User: The target is a DUF3168 domain-containing protein: MLLSEVREYLKTKIECPQWYIGKIDATKEQCIGIYSIRGPRNHIALGGLENTSYSTKAISILVHWGKNANIAEQKAQEVFNVLFGQDAVIGGKRVIDFKMITTEPIGVGTDKNNIYEYVIEVNIIHER

The starting nanobody, numbered sequentially along its chain, is: EVQLVESGGGLVQAGGSLRLSCVASGITGRLIIMAWYRQPPGNERDWVATIAIVGSEYADSVKGRFTVSRDNAKNTLYLQMNSLEPEDTATYYCWDWKNDIWGQGTLVTVSS

Predicted starting complex, target first:
């Protein structure tokens, strides 16, 4: 499952002026970045993948959303809610579960431009 | 501007331990997601470990021997390396997930 496929799915559910993969342009007042968590969670152990119908895509979502804390929190909650407990097809693959690693959006303060940021960590369990 | 500086590299015998540090400067807020990479002599950069908001991940080759941690008050990422092997010889880099910025690296040499 590609990050770009996840982005396209989220774009159908969330209004956002700018989407990024692997980084953000912090000069934008409102954007969402989608990132892989690099490591073995994106890879099935040798032998395990061939014997399962499912794979896991571990991602993090950075919600970078203006200078108003309440608005930024509300947007981050909106993003969380389109994942948690939802059915989906992403990149032509059925999503079995959105396993929320962060049980709510996690506020990480502001960046150098005083833009509020939230992080959502999720494992997407999907058909192979 | 965000800058990352690694330290703590050096020469160590096989079976030994080192602790690497990566100090971030010029950040507003907190470190979010950070990673360690290593570049063995004459090879490409390989992923070693990532620390996220919740939990951490390791390459299979270092799992059980290396531990990533952080101190948000000091804006510092750590890599504790135990049971070092000659194949761990590399220049170690830290990476900031949000800004896609690399440190300058610190050399670790593990002698047999």
């Amino acid at each position: 499952m590609l990050l770009s496929e996840v982005r396209e799915y989220l774009k159908t559910k969330i209004e956002c002026p700018q989407w990024y993969i692997g980084k953000i342009d912090a000069t934008k007042e409102q954007c969402i970045g989608i990132y892989s968590i690099r490591g073995p969670r994106n890879h099935i152990a040798l032998g395990g993948l061939e014997n399962t119908s499912y794979s896991t895509k571990a991602i993090s979502i950075l919600v970078h959303w203006g200078k108003n804390a309440n608005i930024a929190e509300q947007k981050a909650q909106e993003v969380f809610n389109v994942l948690f407990g939802q059915d989906a097809v992403i990149g032509g693959k059925r999503v079995i579960d959105f396993k929320m690693i962060t049980t709510e959006p996690i506020g990480v303060g502001t960046d150098k431009n005083n833009i509020y940021e939230y992080v959502i960590e999720v494992n997407i369990i999907h058909e192979r | 501007e965000v800058q990352l500086v690694e330290s703590g590299g050096g020469l160590v015998q096989a079976g030994g331990s080192l602790r690497l540090s990566c100090v971030a400067s010029g950040i507003t807020g907190r470190l979010i997601i950070m990673a360690w990479y290593r570049q063995p002599p004459g090879n490409e950069r390989d992923w070693v470990a990532t620390i996220a908001i919740v939990g951490s991940e390791y390459a299979d080759s270092v799992k059980g021997r290396f531990t990533v941690s952080r101190d948000n008050a000091k804006n510092t990422l750590y890599l504790q390396m135990n049971s070092l092997e000659p194949e761990d010889t590399a220049t170690y880099y830290c990476w900031d997930w949000k800004n896609d910025i690399w440190g300058q690296g610190t050399l670790v040499t593990v002698s047999s």

Where does it sit?

Expert: It lies across target strands and adjoining loops. CDR1 touches target Val108, Asp111 and Lys112. CDR2 meets target Ile101, Ile106, Val119, Glu121 and Arg41, while the framework covers target Arg38 to Pro40. CDR3 reaches target Tyr35, Arg38, Ser60, Leu62 and Glu117. All structures and outcomes here are model predictions, untested by experiment.

User: What does Ile53Asp do in the nanobody's CDR2?

Expert: Predicted binding is reduced. Ile53 rests against target Ile106 and Val119, its backbone hydrogen-bonding to target Glu121. The variant has no reliable pose, probably because a carboxylate suits neither hydrophobic neighbors nor a nearby acid.

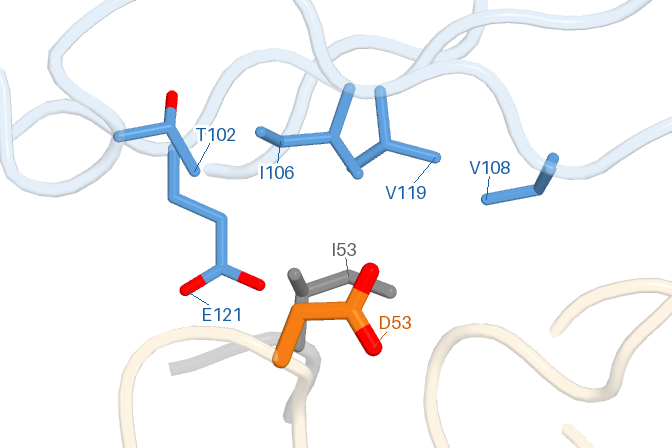
Ile53Asp laid onto the earlier pose near target Ile106, Val119 and Glu121, with the old side chain gray, the new orange and the target blue. Here and below, any dashes link polar atoms that lie close in one sampled model; the description keeps to bonds found in a majority of the models.

User: And Val54Arg, next door?

Expert: The predicted effect is negative, and the placement becomes uncertain. Val54 contacts target Ile101, a nonpolar partner that may accommodate a long, charged side chain poorly.

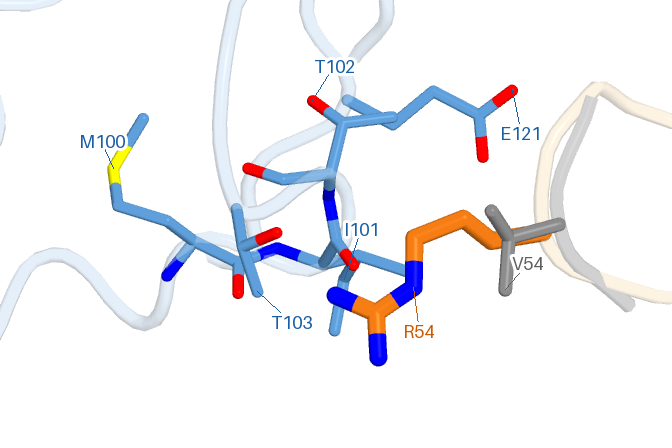
Val54Arg laid onto the earlier pose near target Ile101 and Thr102.

User: What about Thr50Val/Glu57Asp in CDR2?

Expert: Predicted binding is improved, making this the incumbent. Val50 packs against target Ile37, which threonine only grazed. The shorter Asp57 trades a salt bridge with target Arg41 for contact with target Arg38 and a hydrogen bond to the target's Gly39 backbone. The pose shifts and CDR1 gains contacts, so neither substitution can take sole credit.

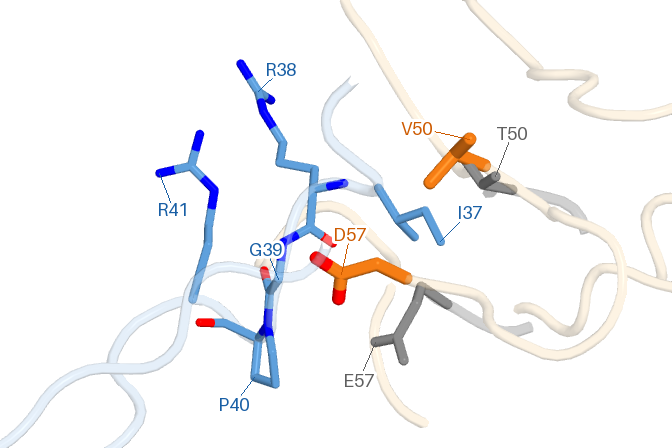
Thr50Val/Glu57Asp beside target Ile37 through Arg41.

User: How does Thr28Glu fare in CDR1?

Expert: It underperforms in silico, with no dependable pose. Thr28 lies against target Asp111 and Lys112, and repulsion from the aspartate may outweigh attraction to the lysine.

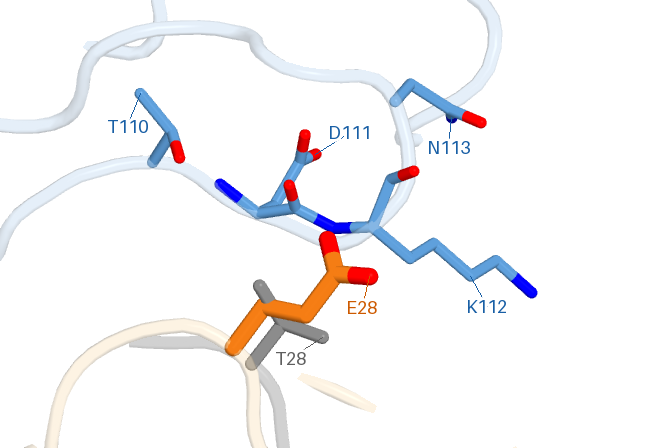
Thr28Glu near target Asp111 and Lys112.

User: What happens with Gly55Gln in CDR2?

Expert: Predicted affinity rises sharply, and this variant becomes the incumbent. Glycine offered only a backbone hydrogen bond to target Glu121. Glutamine keeps it, packs against target Ile37 and Ile101, and hydrogen-bonds to target Asn123, apparently filling unused space.

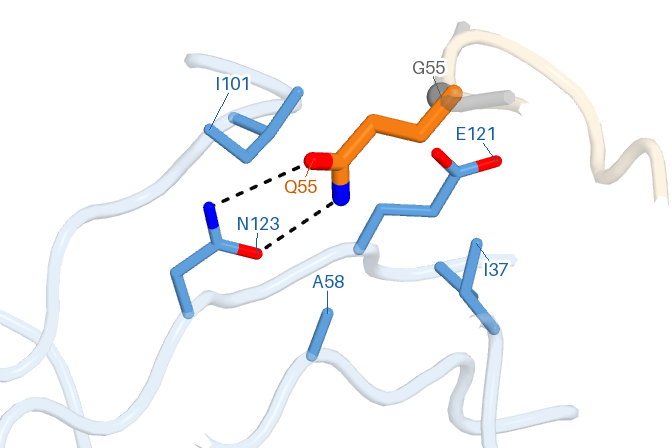
Gly55Gln among target Ile37, Ile101, Glu121 and Asn123.

User: And Ile32Leu/Val50Thr/Ser56Gly?

Expert: The calculation strongly disfavors it. In CDR1, Leu32 keeps target Leu62 and Val108 but loses Val119, while Thr28 loses hydrogen bonds to the target backbone. Thr50 adds one to the target's Ile37 backbone, and position 56 remains peripheral. Poorer CDR1 fit is plausible but not isolated.

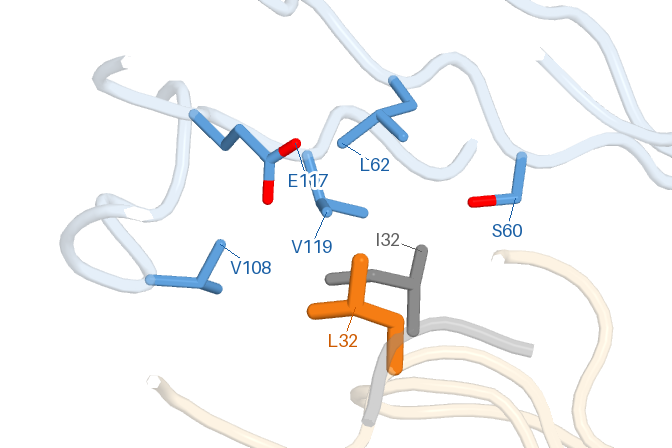
Ile32Leu near target Leu62, Val108 and Val119.

User: What of Val50Thr/Trp97Met/Asn99Arg?

Expert: It outperforms the incumbent in silico and replaces it. Thr50 again bonds to the target's Ile37 backbone. In CDR3, Met97 retains target Tyr35 but gives up Gly22 and Ser36, and position 99 still only brushes target Lys23. Ala52 and Ile53 gain packing, perhaps because the slimmer methionine lets the nanobody settle. Thr28 loses the same hydrogen bonds as before, so they seem dispensable.

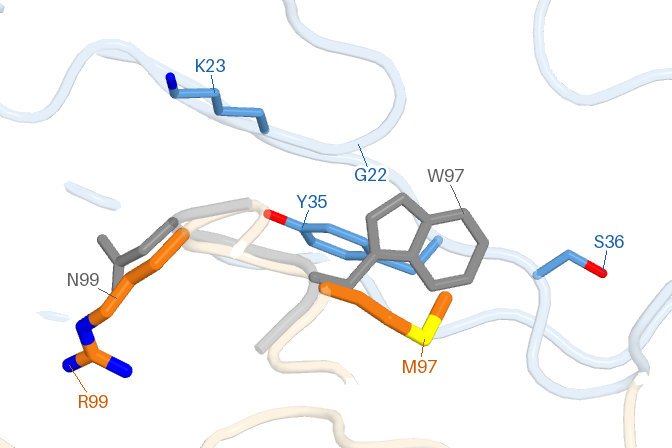
Trp97Met/Asn99Arg near target Gly22, Lys23, Tyr35 and Ser36.

User: How about Ile32Leu/Ile33Leu/Tyr58Ser?

Expert: Predicted affinity falls. Leu32 again misses target Val119, suggesting isoleucine's branching fits better. Leu33 keeps target Tyr35, and Ser58 keeps its backbone hydrogen bond to target Arg38, but Ile53, Met97 and Lys98 each lose a contact.

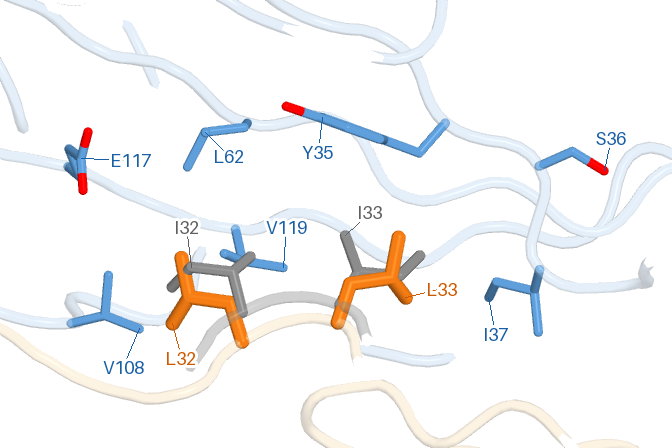
Ile32Leu/Ile33Leu near target Tyr35, Val108 and Val119.

User: And Arg30Asn/Val54Leu/Gln55Gly?

Expert: This is disfavored by the calculation. Asn30 swaps packing on target Val108 for a hydrogen bond to its backbone, and Leu54 swaps packing on target Glu121 for Thr102. Gly55 surrenders target Ile37, Ile101 and Asn123, the likeliest cost given the earlier gain there.

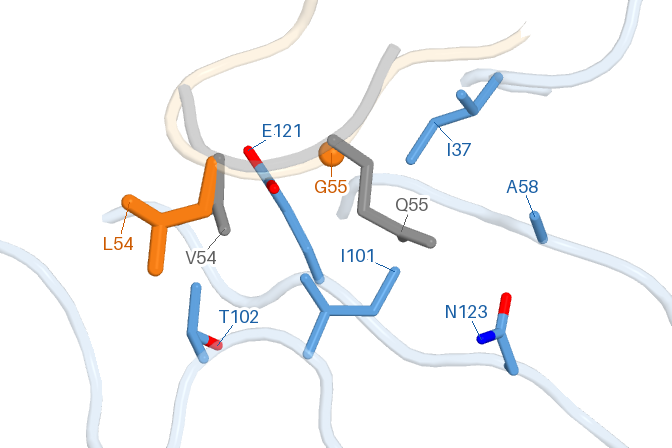
Gln55Gly/Val54Leu near target Ile37, Ile101, Thr102 and Asn123.

User: What does Arg30Gly/Asp57Gln/Asp100Gln do?

Expert: It reduces predicted binding. Gly30 lets go of target Val108. Neutral Gln57 touches target Ile37 to Gly39 but lacks the salt bridge Asp57 now makes with target Arg38, and framework Trp47 loses target Gly39 and Pro40. Gln100's new hydrogen bond to the target's Gly22 backbone apparently cannot compensate.

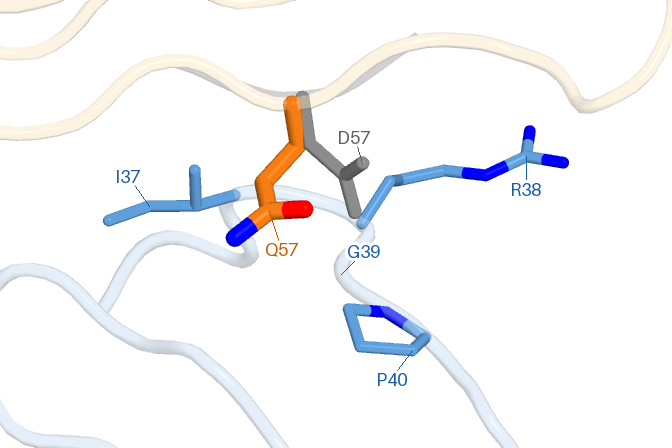
Asp57Gln beside target Ile37 through Pro40.

User: And Arg30Gly/Ile33Phe, both in CDR1?

Expert: The predicted effect is negative. Phe33 extends beyond target Tyr35 to Ser60, Leu62 and Val119, but Gly30 loses target Val108 and Ile32 loses target Val119. The ring may displace its neighbor, though the glycine could also be responsible.

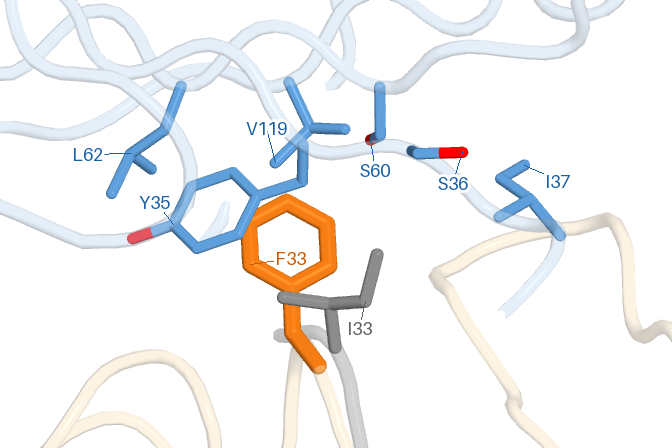
Ile33Phe among target Tyr35, Ser60, Leu62 and Val119.

User: What about Gly29Ala/Ala52Asp/Lys98Arg?

Expert: Predicted affinity falls steeply, and no trustworthy pose emerges. Ala52 sits against target Ile37 and Glu121, so aspartate probably meets repulsion. Arginine could also disturb Lys98's packing on target Ile24 and Leu62 and its salt bridge with target Glu117.

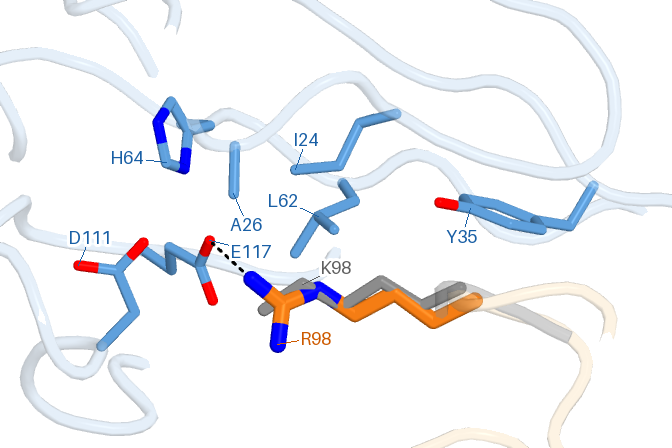
Lys98Arg near target Ile24, Leu62 and Glu117.

User: And Gly29Ala alone?

Expert: Predicted binding is essentially unchanged, so the incumbent stays. Gly29 only skims target Thr110, and alanine finds no stable partner, although Thr28 and Val54 lose some packing. This points to positions 52 or 98 for the preceding loss.

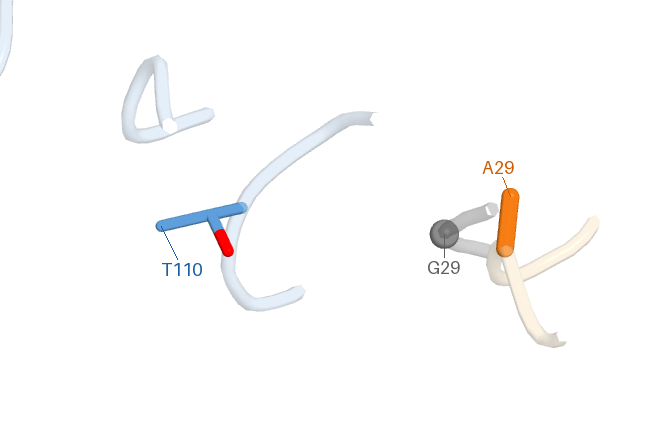
Gly29Ala near target Thr110.

User: How does Gly29Lys/Arg30Lys/Ala52Tyr compare?

Expert: It underperforms badly in silico and cannot be placed with confidence. Tyrosine may be too large for Ala52's spot against target Ile37 and Glu121, though the lysines near target Thr110 and Val108 may contribute.

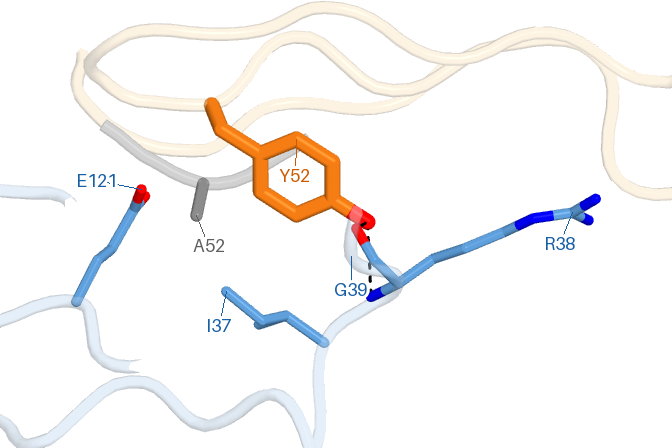
Ala52Tyr near target Ile37 and Glu121.

User: And Ile33Glu/Ala52Asn?

Expert: Predicted binding is greatly reduced, with the pose left unresolved. Glu33 brings charge where isoleucine lay against target Tyr35, and Asn52 brings polar bulk against target Ile37. Either could be costly.

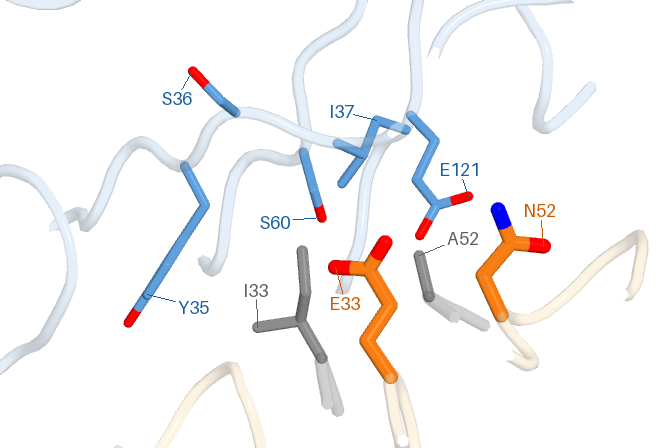
Ile33Glu/Ala52Asn near target Tyr35, Ile37 and Glu121.

User: What happens with Ile33Tyr/Val54Thr/Tyr58Arg?

Expert: The calculation disfavors it. Tyr33 adds target Leu62 and a hydrogen bond to target Ser60, but Ile32 loses target Val119, as with phenylalanine. Thr54 stops packing on target Glu121, and Thr50 leaves target Ile37. Arg58 keeps its backbone bond but brings positive charge toward target Arg38.

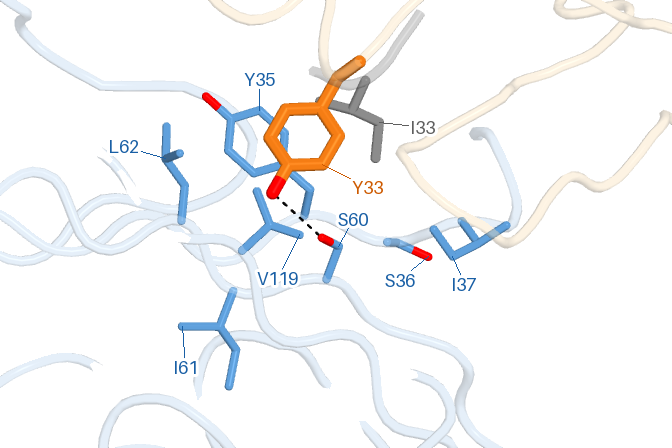
Ile33Tyr near target Tyr35, Ser60 and Leu62.

User: And Gln55Leu?

Expert: The predicted effect is about neutral, and glutamine stays. Leucine keeps the packing on target Ile37 and Ile101 and the backbone bond to target Glu121, but cannot hydrogen-bond to target Asn123. Filling this space therefore seems to matter more than the polar tip.

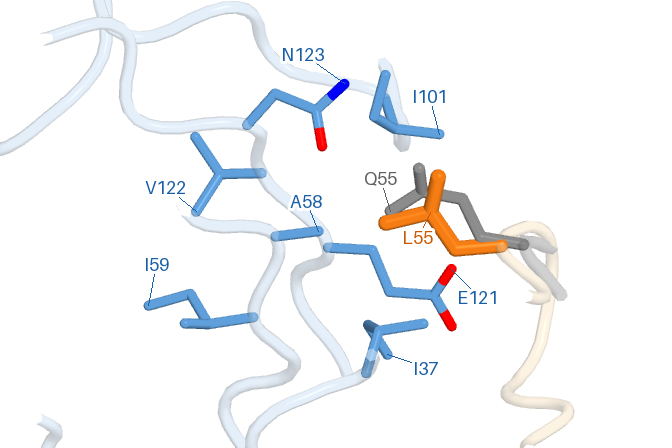
Gln55Leu among target Ile37, Ile101, Glu121 and Asn123.

User: What of Ala52Trp/Tyr58His/Asp100Gly?

Expert: The predicted effect is strongly negative. Trp52 spreads over target Tyr35, Ser36, Ile37 and Ser60, while Thr50 loses target Ile37, suggesting crowding. His58's backbone bond moves from target Arg38 to Arg41, and Gly100 drops target Lys23.

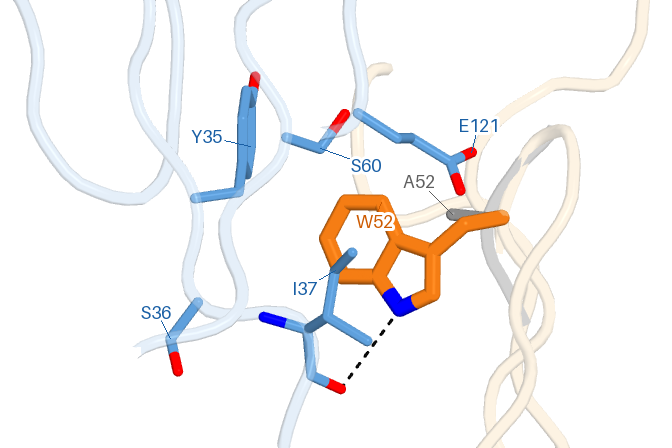
Ala52Trp near target Tyr35, Ser36, Ile37 and Ser60.

User: And Met97Trp/Arg99His in CDR3?

Expert: Predicted affinity drops markedly. Trp97 adds target Gly22 and Leu62 to Tyr35, and His99 stays marginal near target Lys23. However, Ala52 and Val54 lose packing on target Glu121, and Ile53 on target Val108. The bulky ring may unseat CDR2, though it is not varied alone.

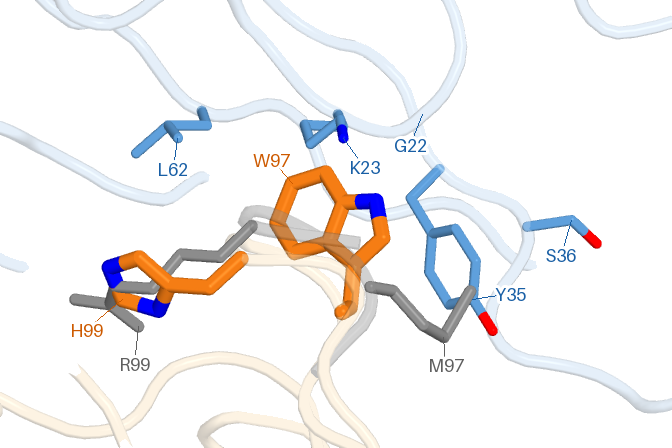
Met97Trp/Arg99His near target Gly22, Lys23, Tyr35 and Leu62.

User: Which design is best overall?

Expert: The incumbent, carrying Gly55Gln/Glu57Asp/Trp97Met/Asn99Arg, with position 50 back to threonine. It far outperforms the start in silico, with a confidently modelled interface.

Its sequence is: EVQLVESGGGLVQAGGSLRLSCVASGITGRLIIMAWYRQPPGNERDWVATIAIVQSDYADSVKGRFTVSRDNAKNTLYLQMNSLEPEDTATYYCWDMKRDIWGQGTLVTVSS

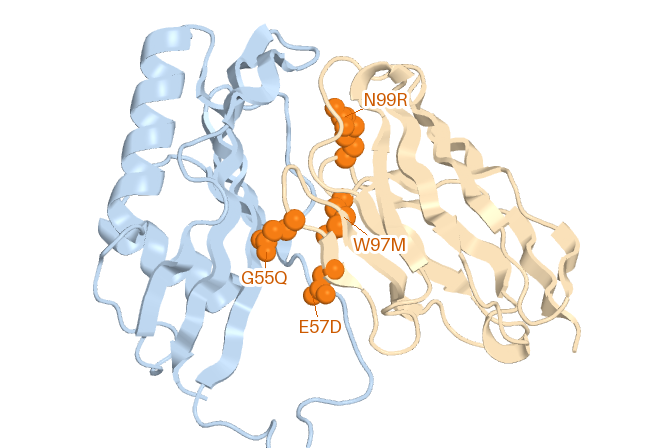
The final complex, with the target pale blue, the binder pale orange and side chains that differ from the start as orange spheres.

User: So what does this target want from a binder?

Expert: The predictions favor a closely seated CDR2, with nonpolar Ile53 on target Val108 and Val119, Val54 on target Ile101, and backbone hydrogen bonds from positions 53 to 55 to target Glu121. The clearest gain comes from filling position 55, against target Ile37 and Ile101, where glutamine and leucine do about equally well.

Evidence from combined substitutions is less certain. It favors a small Ala52, acidic Asp57 facing target Arg38, Arg30 and Ile32 over target Val108, and aliphatic Ile33 and Met97 on target Tyr35. Thr50, Trp47 and Asp60 also hold the target's Ile37 to Pro40 loop, and Lys98 pairs with target Glu117.

The predictions argue against acids at 28 or 53, arginine at 54, larger residues at 52, and rings at 33 or 97. Extra local contacts repeatedly accompany weaker predicted binding when neighboring residues lose theirs.